User: A methionine sits on one strand of my target, the HicB-like domain of a bacterial antitoxin, with a nanobody lying across it. What surrounds it?

Target sequence: MPERTRAKVLVNLIYDKDYKGYVAEVPQLPGCMSQGKTAEAALKNARKAIRVYLREAGGRRLREVPEVITSQIEVRL

Starting nanobody: EVQLQASGGGFVQPGGSLRLSCAASGSTISTYNIGWFRQAPGKEREFVSAIAWGLGGKSYYADSVKGRFTISRDNSKNTVYLQMNSLRAEDTATYYCAPSGYNDSDDTYRYWGQGTQVTVSS

Modelled complex:
């Protein structure tokens, strides 16, 4: 395996009150999702899901994307 | 371990419709997300649609099928459906369903199972 194969992948962690845990979704890879009872577990499972997705989904490659920064801000209304 | 069986394929004319089923057995799918993928001869397998178990059952679609395909879930039957409308020749492929999420197992295998053939021809 090439040692240089590292990629940054965006993962959204969304707390699900019914599951009482986190759902991970990967916007760059449609349909690539995972879950875990902690954020750490969800991310661990997301790494597994991403590797399998890229291997099994016909050689799909991560597209180069700009660096993304997501922020929350408070606005008085 | 969840086992998934895709069915409902067939021959259809362009503009026609088919409904695919993905029935789960062997364990509950309550912690799995389910996706549909397809592969035509000589082409890479590509994502078609997925439905999350959580997040209120959020649905996802490839751009090529948006507005024509609808994914849904029937919890009482442990089954996911793909309603395919306005079918085109380009939709001809073997369609597979698979889990898209993982539990804490180190097993990275997806159960592609036997696919179901969809052939759209004039």
């Amino acid at each position: 395996m090439p040692e240089r194969t590292r990629a940054k992948v965006l993962v959204n962690l969304i707390y699900d009150k019914d599951y009482k845990g986190y759902v991970a979704e990967v916007p760059q890879l449609p349909g690539c999702m995972s879950q875990g009872k902690t954020a750490e577990a969800a991310l661990k499972n997301a790494r597994k899901a991403i590797r399998v997705y890229l291997r099994e989904a016909g050689g799909r490659r991560l597209r180069e994307v700009p660096e993304v920064i997501t922020s929350q801000i408070e606005v008085r209304l | 371990e969840v086992q998934l069986q895709a069915s409902g394929g067939g021959f259809v004319q362009p503009g026609g419709s088919l409904r695919l089923s993905c029935a789960a057995s062997g364990s509950t799918i309550s912690t799995y997300n389910i996706g549909w993928f397809r592969q035509a001869p000589g082409k890479e397998r590509e994502f078609v649609s997925a439905i999350a178990w959580g997040l209120g059952g959020k649905s996802y679609y490839a751009d090529s099928v948006k507005g024509r395909f609808t994914i849904s879930r029937d919890n009482s039957k442990n089954t996911v459906y793909l309603q395919m409308n306005s079918l085109r020749a380009e939709d001809t492929a073997t369609y597979y369903c698979a889990p898209s999420g993982y539990n804490d197992s180190d097993d990275t295998y997806r159960y592609w199972g036997q696919g179901t053939q969809v052939t759209v021809s004039s």

Model: That is target Met33. The binder's CDR2 covers the neighboring strands, while CDR3 and part of the framework meet the helix carrying target Lys48, Val52 and Tyr53. Every structure and outcome here is computed, not measured. Numbering is sequential along each chain, not an antibody scheme. Substituted residues are always the binder's, the residues they touch are the target's, and the parent is the best design so far.

User: In CDR3, Asn103 grazes Asn45, Asp106 forms a salt bridge with Lys48, and Arg110 has no steady partner. With Asn103 to Asp, Asp106 to Thr and Arg110 to Leu, would the binder hold on more firmly?

Model: Yes, more firmly by prediction, so this variant becomes the parent. Leu110 packs against Val52, Tyr53 and Glu56, and Asp103 against Gln35. Covering that largely hydrophobic patch may outweigh the lost salt bridge.

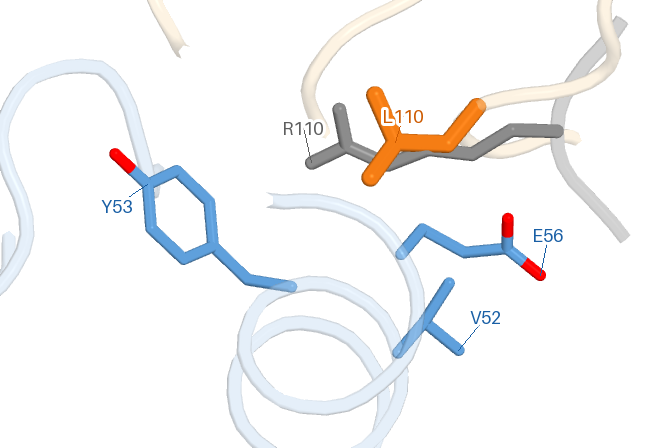
Arg110 to Leu beside target Val52, Tyr53 and Glu56, with the old side chain gray, the new one orange and the target blue. Here and below, any dashes link polar atoms that lie close in one sampled model; the text counts only contacts that most of the models share.

User: Tyr102 lies along the helix from Asn45 to Val52, Asp104 hydrogen-bonds to Asn45 and the Lys37 backbone, and Tyr109 rests on Ala49, Val52 and Tyr53. Do Tyr102 to Phe, Asp104 to Gly and Tyr109 to Gln weaken the interaction?

Model: Yes, the modelled interaction weakens. Phe102 keeps only a backbone bond to Gln35, Gly104 loses both hydrogen bonds, and Gln109 finds no partner. Any of these losses could be responsible.

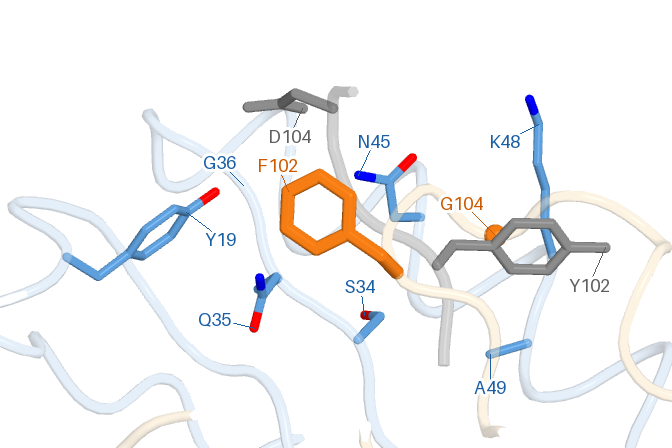
Tyr102 to Phe and Asp104 to Gly near target Gln35, Asn45 and Lys48.

User: Gly101 brushes Met33 and Ser34, and Tyr102 also makes backbone bonds to Ser34 and Gln35. True or false: Gly101 to Asp with Tyr102 to Thr strengthens binding.

Model: False; predicted binding gets weaker. Asp101 makes no steady contact, and Thr102 touches only Gln35, probably being too short to reach the helix.

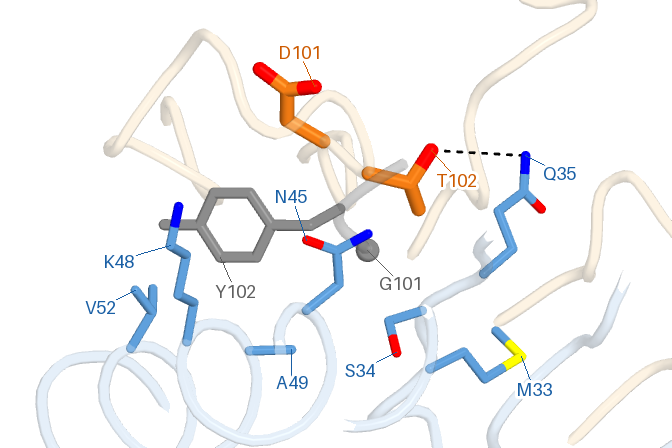
Tyr102 to Thr and Gly101 to Asp near target Ser34, Gln35 and Val52.

User: Trp53 in CDR2 leans on Tyr19, and Ser100 skims Gly31, Cys32 and Met33. Do Trp53 to Arg and Ser100 to Val impair binding?

Model: No, they improve predicted binding, and both are kept. Arg53 reaches Gln35 as well as Tyr19, and Val100 settles against Met33. A flexible polar chain may suit the glutamine, and a small hydrophobic one the methionine.

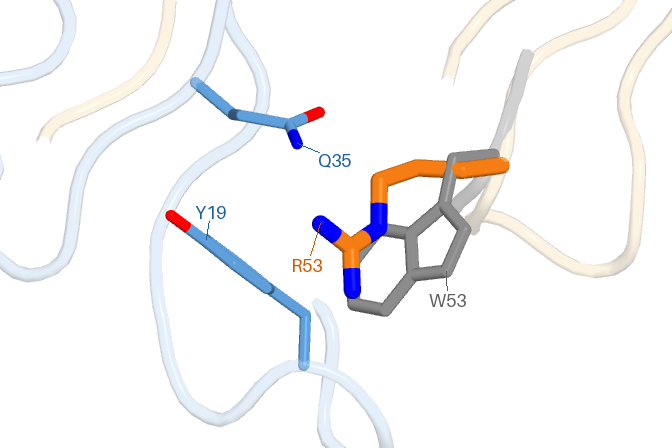
Trp53 to Arg beside target Tyr19 and Gln35.

User: Asp107 hardly touches Lys48, while Tyr109 contacts Ala49 and Val52 and bonds to the Ala49 backbone. Would Asp107 to Gly and Tyr109 to Ser give a firmer hold?

Model: Yes, the computed hold is firmer, making this the parent. Gly107 has no partner and Ser109 only grazes Val52, but binder Phe37 and Leu110 now pack against target Tyr53, and binder Trp112 against Glu56. A slimmer loop may let these neighbors settle closer.

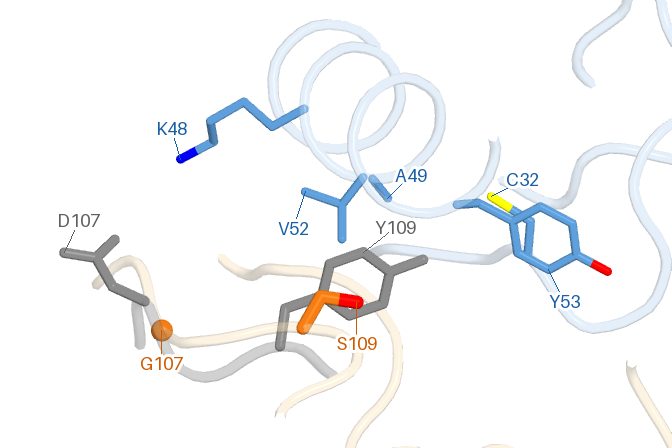
Tyr109 to Ser and Asp107 to Gly near target Lys48, Ala49, Val52 and Tyr53.

User: Ala52 and Gly101 both sit lightly against Met33. Do Ala52 to Pro and Gly101 to Ile weaken the interaction?

Model: Yes, greatly, in the prediction, and no reliable arrangement of the complex emerges. Proline could distort CDR2, or isoleucine could crowd a spot that fits glycine.

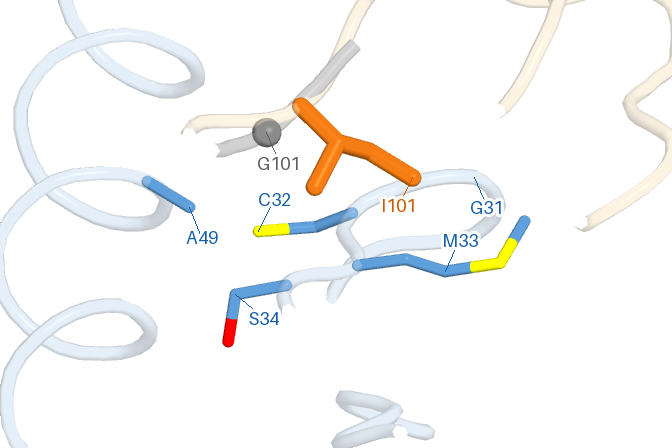
Gly101 to Ile near target Met33, Ser34 and Ala49.

User: Asn33 in CDR1 touches Met33 and bonds to Gln35. Arg53 meets Tyr19 and Gln35, Val100 now just skims Met33, and Leu110 covers its helix patch. True or false: Asn33 to Val, Arg53 to Tyr, Val100 to Phe and Leu110 to Ile strengthen binding.

Model: False; predicted binding gets much weaker. The binder shifts, with Phe100 against Ala49 and Val52 and Ile110 retaining only Val52. Binder Phe37 leaves target Tyr53, and binder Phe47 leaves Pro30. The added bulk may push the framework out of place.

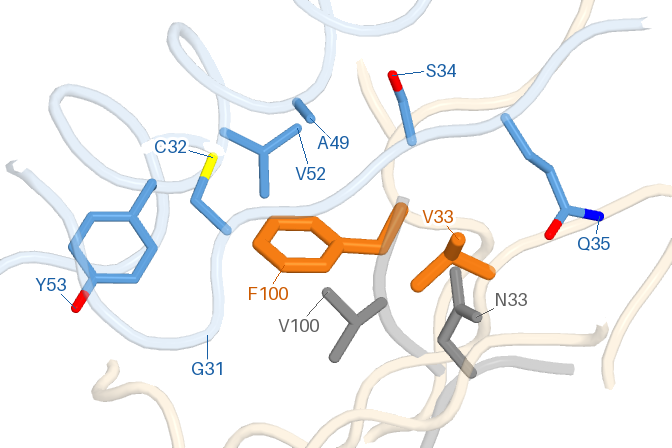
Val100 to Phe and Asn33 to Val near target Gln35, Ala49 and Val52.

User: Neither Thr28 nor Thr108 has a steady partner. Do Thr28 to Pro and Thr108 to Gly impair binding?

Model: No; predicted binding is left about the same, and the parent stays. Neither new residue engages the target, which probably explains the tolerance.

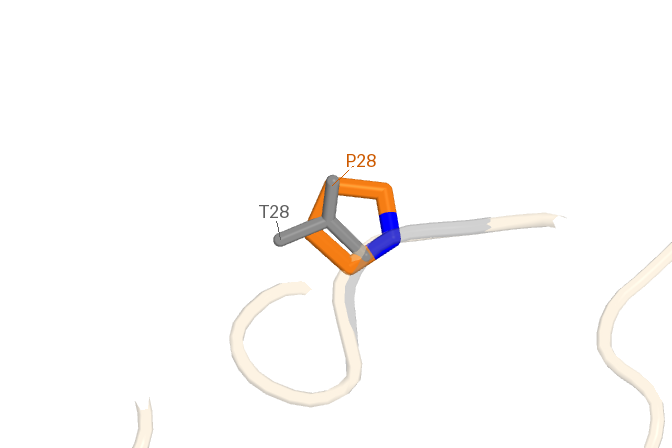
Thr28 to Pro, with no target residue close enough to be drawn.

User: Thr28 and Ile34 lack target contacts, Asp103 rests on Gln35, and Ser109 grazes Val52. Would Thr28 to Pro, Ile34 to Val, Asp103 to Ser and Ser109 to Tyr give a firmer hold?

Model: No, the modelled hold is far looser. Tyr109 regains Ala49 and Val52, but binder Tyr102 loses Val52 and its Ser34 bond, and binder Leu110 loses Tyr53. The ring may compete with its neighbors for the helix, though the other substitutions could contribute.

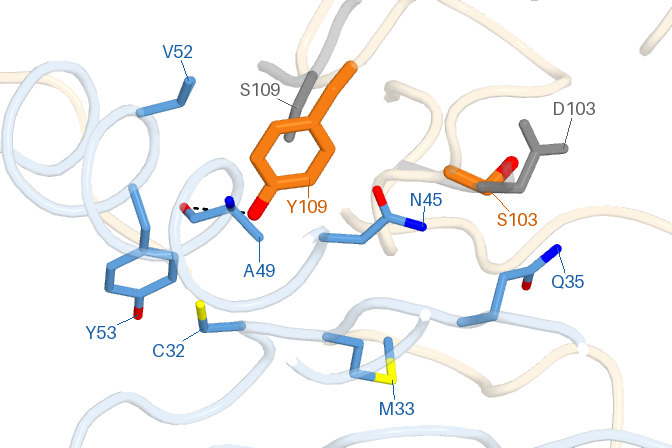
Asp103 to Ser and Ser109 to Tyr near target Gln35, Ala49 and Val52.

User: Ala50 brushes Gly31 and Met33, Tyr102 spans strand and helix, Asp103 touches Gln35, and Leu110 covers Val52, Tyr53 and Glu56. Do Ala50 to Glu, Tyr102 to Asn, Asp103 to Trp and Leu110 to Phe weaken the interaction?

Model: Yes, the predicted interaction weakens sharply. Trp103 gains Lys48 and Phe110 adds Ala57, but Asn102 merely grazes Gln35, and Glu50 presses a charge against Gly31 and Met33. Those two changes plausibly outweigh the gains.

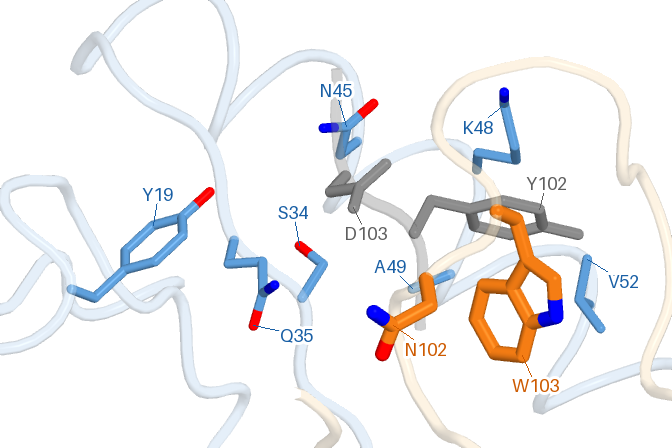
Tyr102 to Asn and Asp103 to Trp near target Gln35, Asn45 and Lys48.

User: Ala50 and Gly101 lightly touch Met33, and Gly54 lightly touches Asp16. True or false: Ala50 to Tyr, Gly54 to Leu and Gly101 to Asp strengthen binding.

Model: False; computed binding gets far weaker. Tyr50 packs against Gly31 and Met33, and Leu54 against Tyr19, Val23 and Gln35, but binder Tyr102 loses both backbone bonds. Crowding near Met33 may pry CDR3 off the strand.

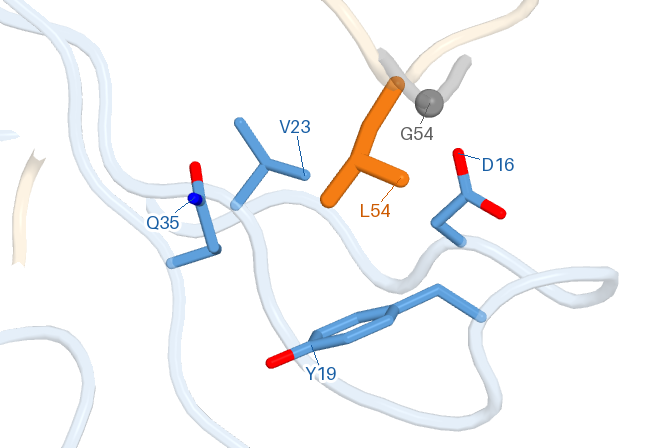
Gly54 to Leu among target Asp16, Tyr19, Val23 and Gln35.

User: Tyr102 and Leu110 both rest on the helix and share Val52. Do Tyr102 to Lys and Leu110 to Ala impair binding?

Model: Yes, predicted binding is severely impaired, with no dependable placement of the binder. Lysine would bring positive charge near target Lys48, and alanine likely leaves the hydrophobic patch uncovered.

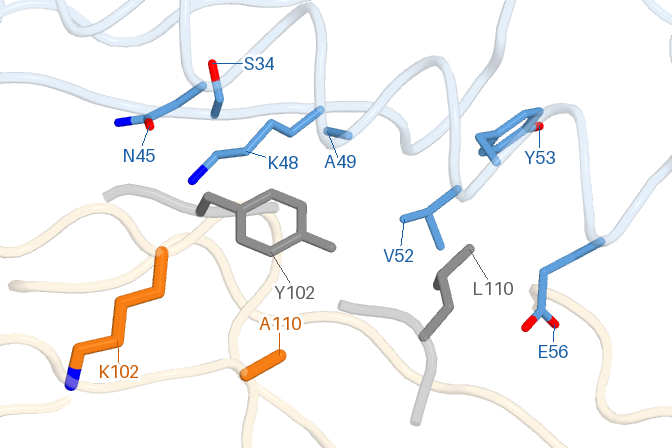
Tyr102 to Lys and Leu110 to Ala near target Lys48, Val52 and Tyr53.

User: Thr31 and Ser105 have no steady partners, Arg53 meets Tyr19 and Gln35, and Gly54 brushes Asp16. Would Thr31 to Ser, Arg53 to Lys, Gly54 to Thr and Ser105 to Asp give a firmer hold?

Model: Yes, a firmer one is predicted, and this becomes the parent. Thr54 packs against Tyr19, Val23 and Gln35 and hydrogen-bonds to Gln35, while Lys53 keeps only Gln35. Binder Asn33 gains a bond to the Met33 backbone. Threonine's methyl and hydroxyl seem to suit this mixed surface, though its share cannot be separated.

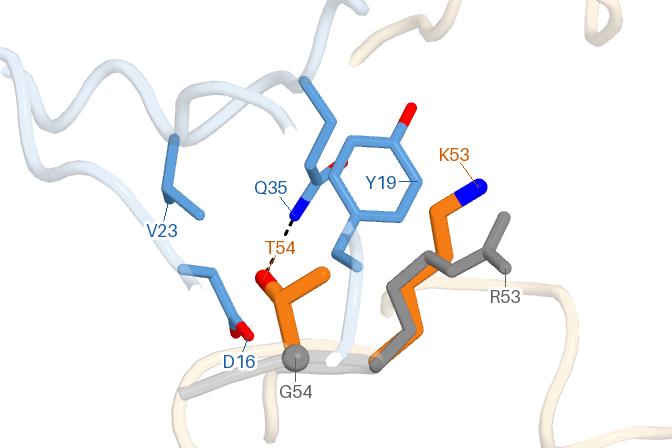
Gly54 to Thr and Arg53 to Lys beside target Tyr19, Val23 and Gln35.

User: Ala50 skims Met33, Thr54 bonds to Gln35, Leu55 covers Ile14, Asp16 and Val23, and Asp104 bonds to Lys37 and Asn45. Do Ala50 to Gln, Thr54 to Tyr, Leu55 to His and Asp104 to His weaken the interaction?

Model: Yes, drastically, by prediction. No trustworthy complex forms, so contacts cannot identify the cause, though larger side chains may simply not fit.

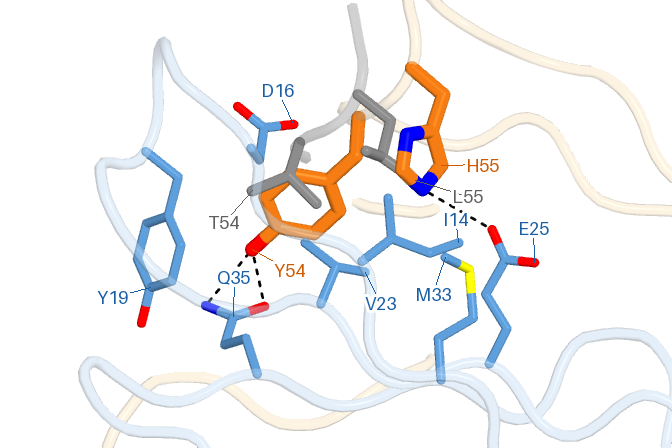
Thr54 to Tyr and Leu55 to His near target Ile14, Tyr19 and Val23.

User: Lys53 touches Gln35, and Ser109 grazes Val52. True or false: Lys53 to Arg with Ser109 to Tyr strengthens binding.

Model: False; modelled binding gets weaker. Arg53 recovers Tyr19, but Tyr109 only grazes Val52. Binder Asn33 loses its Met33 backbone bond, and binder Arg45 its backbone bond to Gly58, suggesting that the extra bulk disturbs the fit.

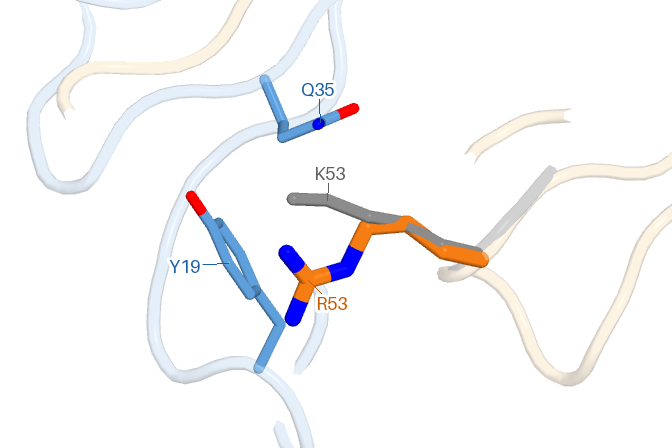
Lys53 to Arg beside target Tyr19 and Gln35.

User: Asn33 bonds to Met33 and Gln35, and Thr54 contacts Tyr19, Val23 and Gln35. Do Asn33 to Ser and Thr54 to Ser impair binding?

Model: Yes, predicted binding is impaired. Ser33 loses both hydrogen bonds, while Ser54 keeps its Gln35 bond but loses the packing. Serine seems too small in one or both places.

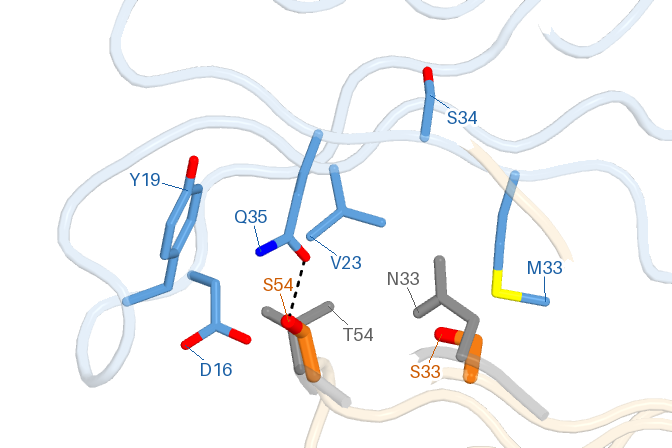
Thr54 to Ser and Asn33 to Ser near target Val23, Met33 and Gln35.

User: Leu55 covers Ile14, Asp16 and Val23, Gly101 skims Met33, Ser34 and Ala49, and Asp104 bonds to Lys37 and Asn45. Would Leu55 to Ile, Gly101 to Pro and Asp104 to Leu give a firmer hold?

Model: No, a much looser one is expected. Ile55 keeps most contacts and Pro101 meets Ala49, but Leu104 has no partner and binder Asn33 loses both hydrogen bonds. Leucine cannot replace aspartate's polar bonds, and proline may reshape the loop.

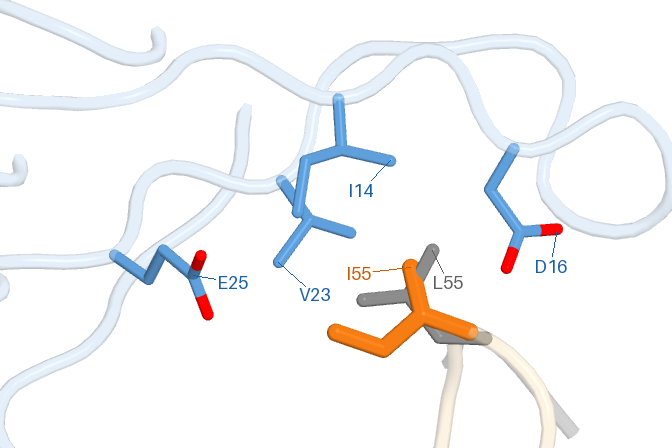
Leu55 to Ile beside target Ile14, Asp16 and Val23.

User: Asn33 bonds to Met33 and Gln35, and Lys53 lies against Gln35. Do Asn33 to Leu and Lys53 to Trp weaken the interaction?

Model: Yes, the computed interaction is far weaker. Leu33 touches Met33 without hydrogen bonds, and Trp53 meets Tyr19 and Gln35 while binder Thr54 loses Gln35. That glutamine appears to need polar partners.

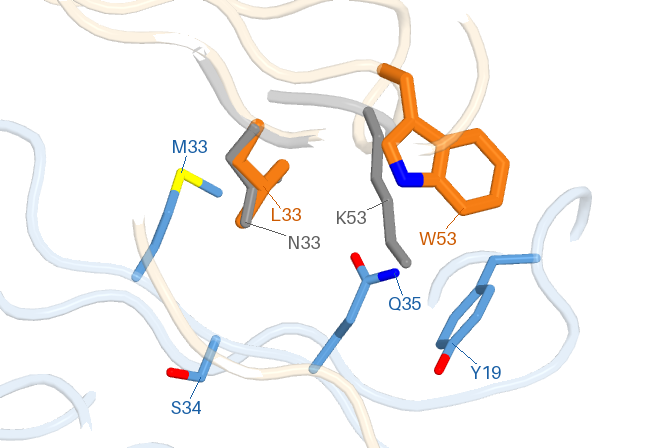
Asn33 to Leu and Lys53 to Trp near target Tyr19, Met33 and Gln35.

User: Val100 skims Gly31, Cys32 and Met33, and Asp104 contacts Gly36, Lys37 and Asn45. True or false: Val100 to Thr with Asp104 to Gln strengthens binding.

Model: False; predicted binding gets weaker. Thr100 bonds to the Gly31 backbone, but Gln104 keeps only Asn45, and binder Tyr102 loses Ser34 and Val52. The shorter, charged aspartate may anchor the loop better.

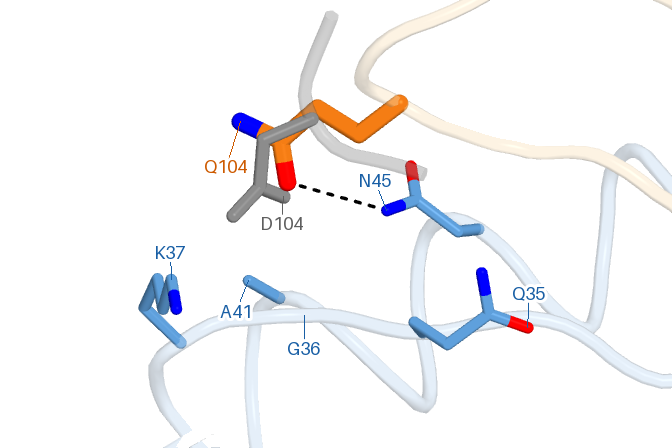
Asp104 to Gln near target Gly36, Lys37 and Asn45.

User: Which design comes out best, and what does this target want?

Model: The parent that gained Thr54 is best, with a confidently modelled interface and far better predicted binding than the start.

Final sequence: EVQLQASGGGFVQPGGSLRLSCAASGSTISSYNIGWFRQAPGKEREFVSAIAKTLGGKSYYADSVKGRFTISRDNSKNTVYLQMNSLRAEDTATYYCAPVGYDDDTGTSLYWGQGTQVTVSS

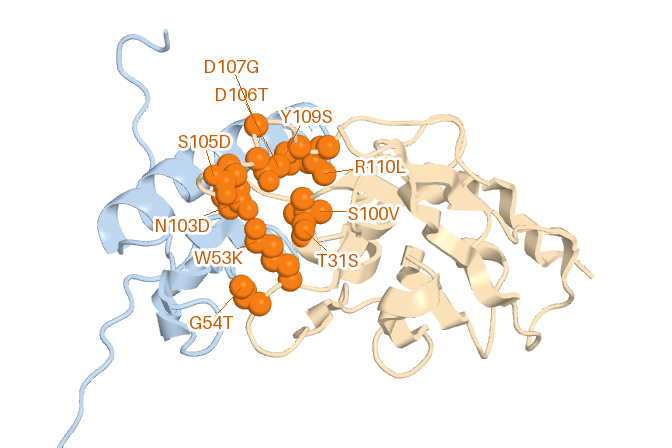
The final complex, with the target pale blue, the binder pale orange and side chains that differ from the start as orange spheres.

The predictions favor binder Tyr102 linking the target's strand to its helix, with a short acidic Asp104 bonding to Lys37 and Asn45. They favor hydrophobic cover for target Val52 and Tyr53 from binder Leu110 and Phe37, and for target Ile14 and Val23 from binder Leu55. Target Gln35 suits polar partners, namely binder Asn33 and Thr54, with Lys53 alongside. Binder Lys58 and Tyr60 pair with target Glu25, and binder Trp112 with target Glu56, though these are never varied.

The predictions also favor keeping binder positions 50, 52, 101 and 109 small, and avoiding bulk or charge crowded against target Met33, or new contacts that displace binder Tyr102. Since every variant combines substitutions, each preference is an inference.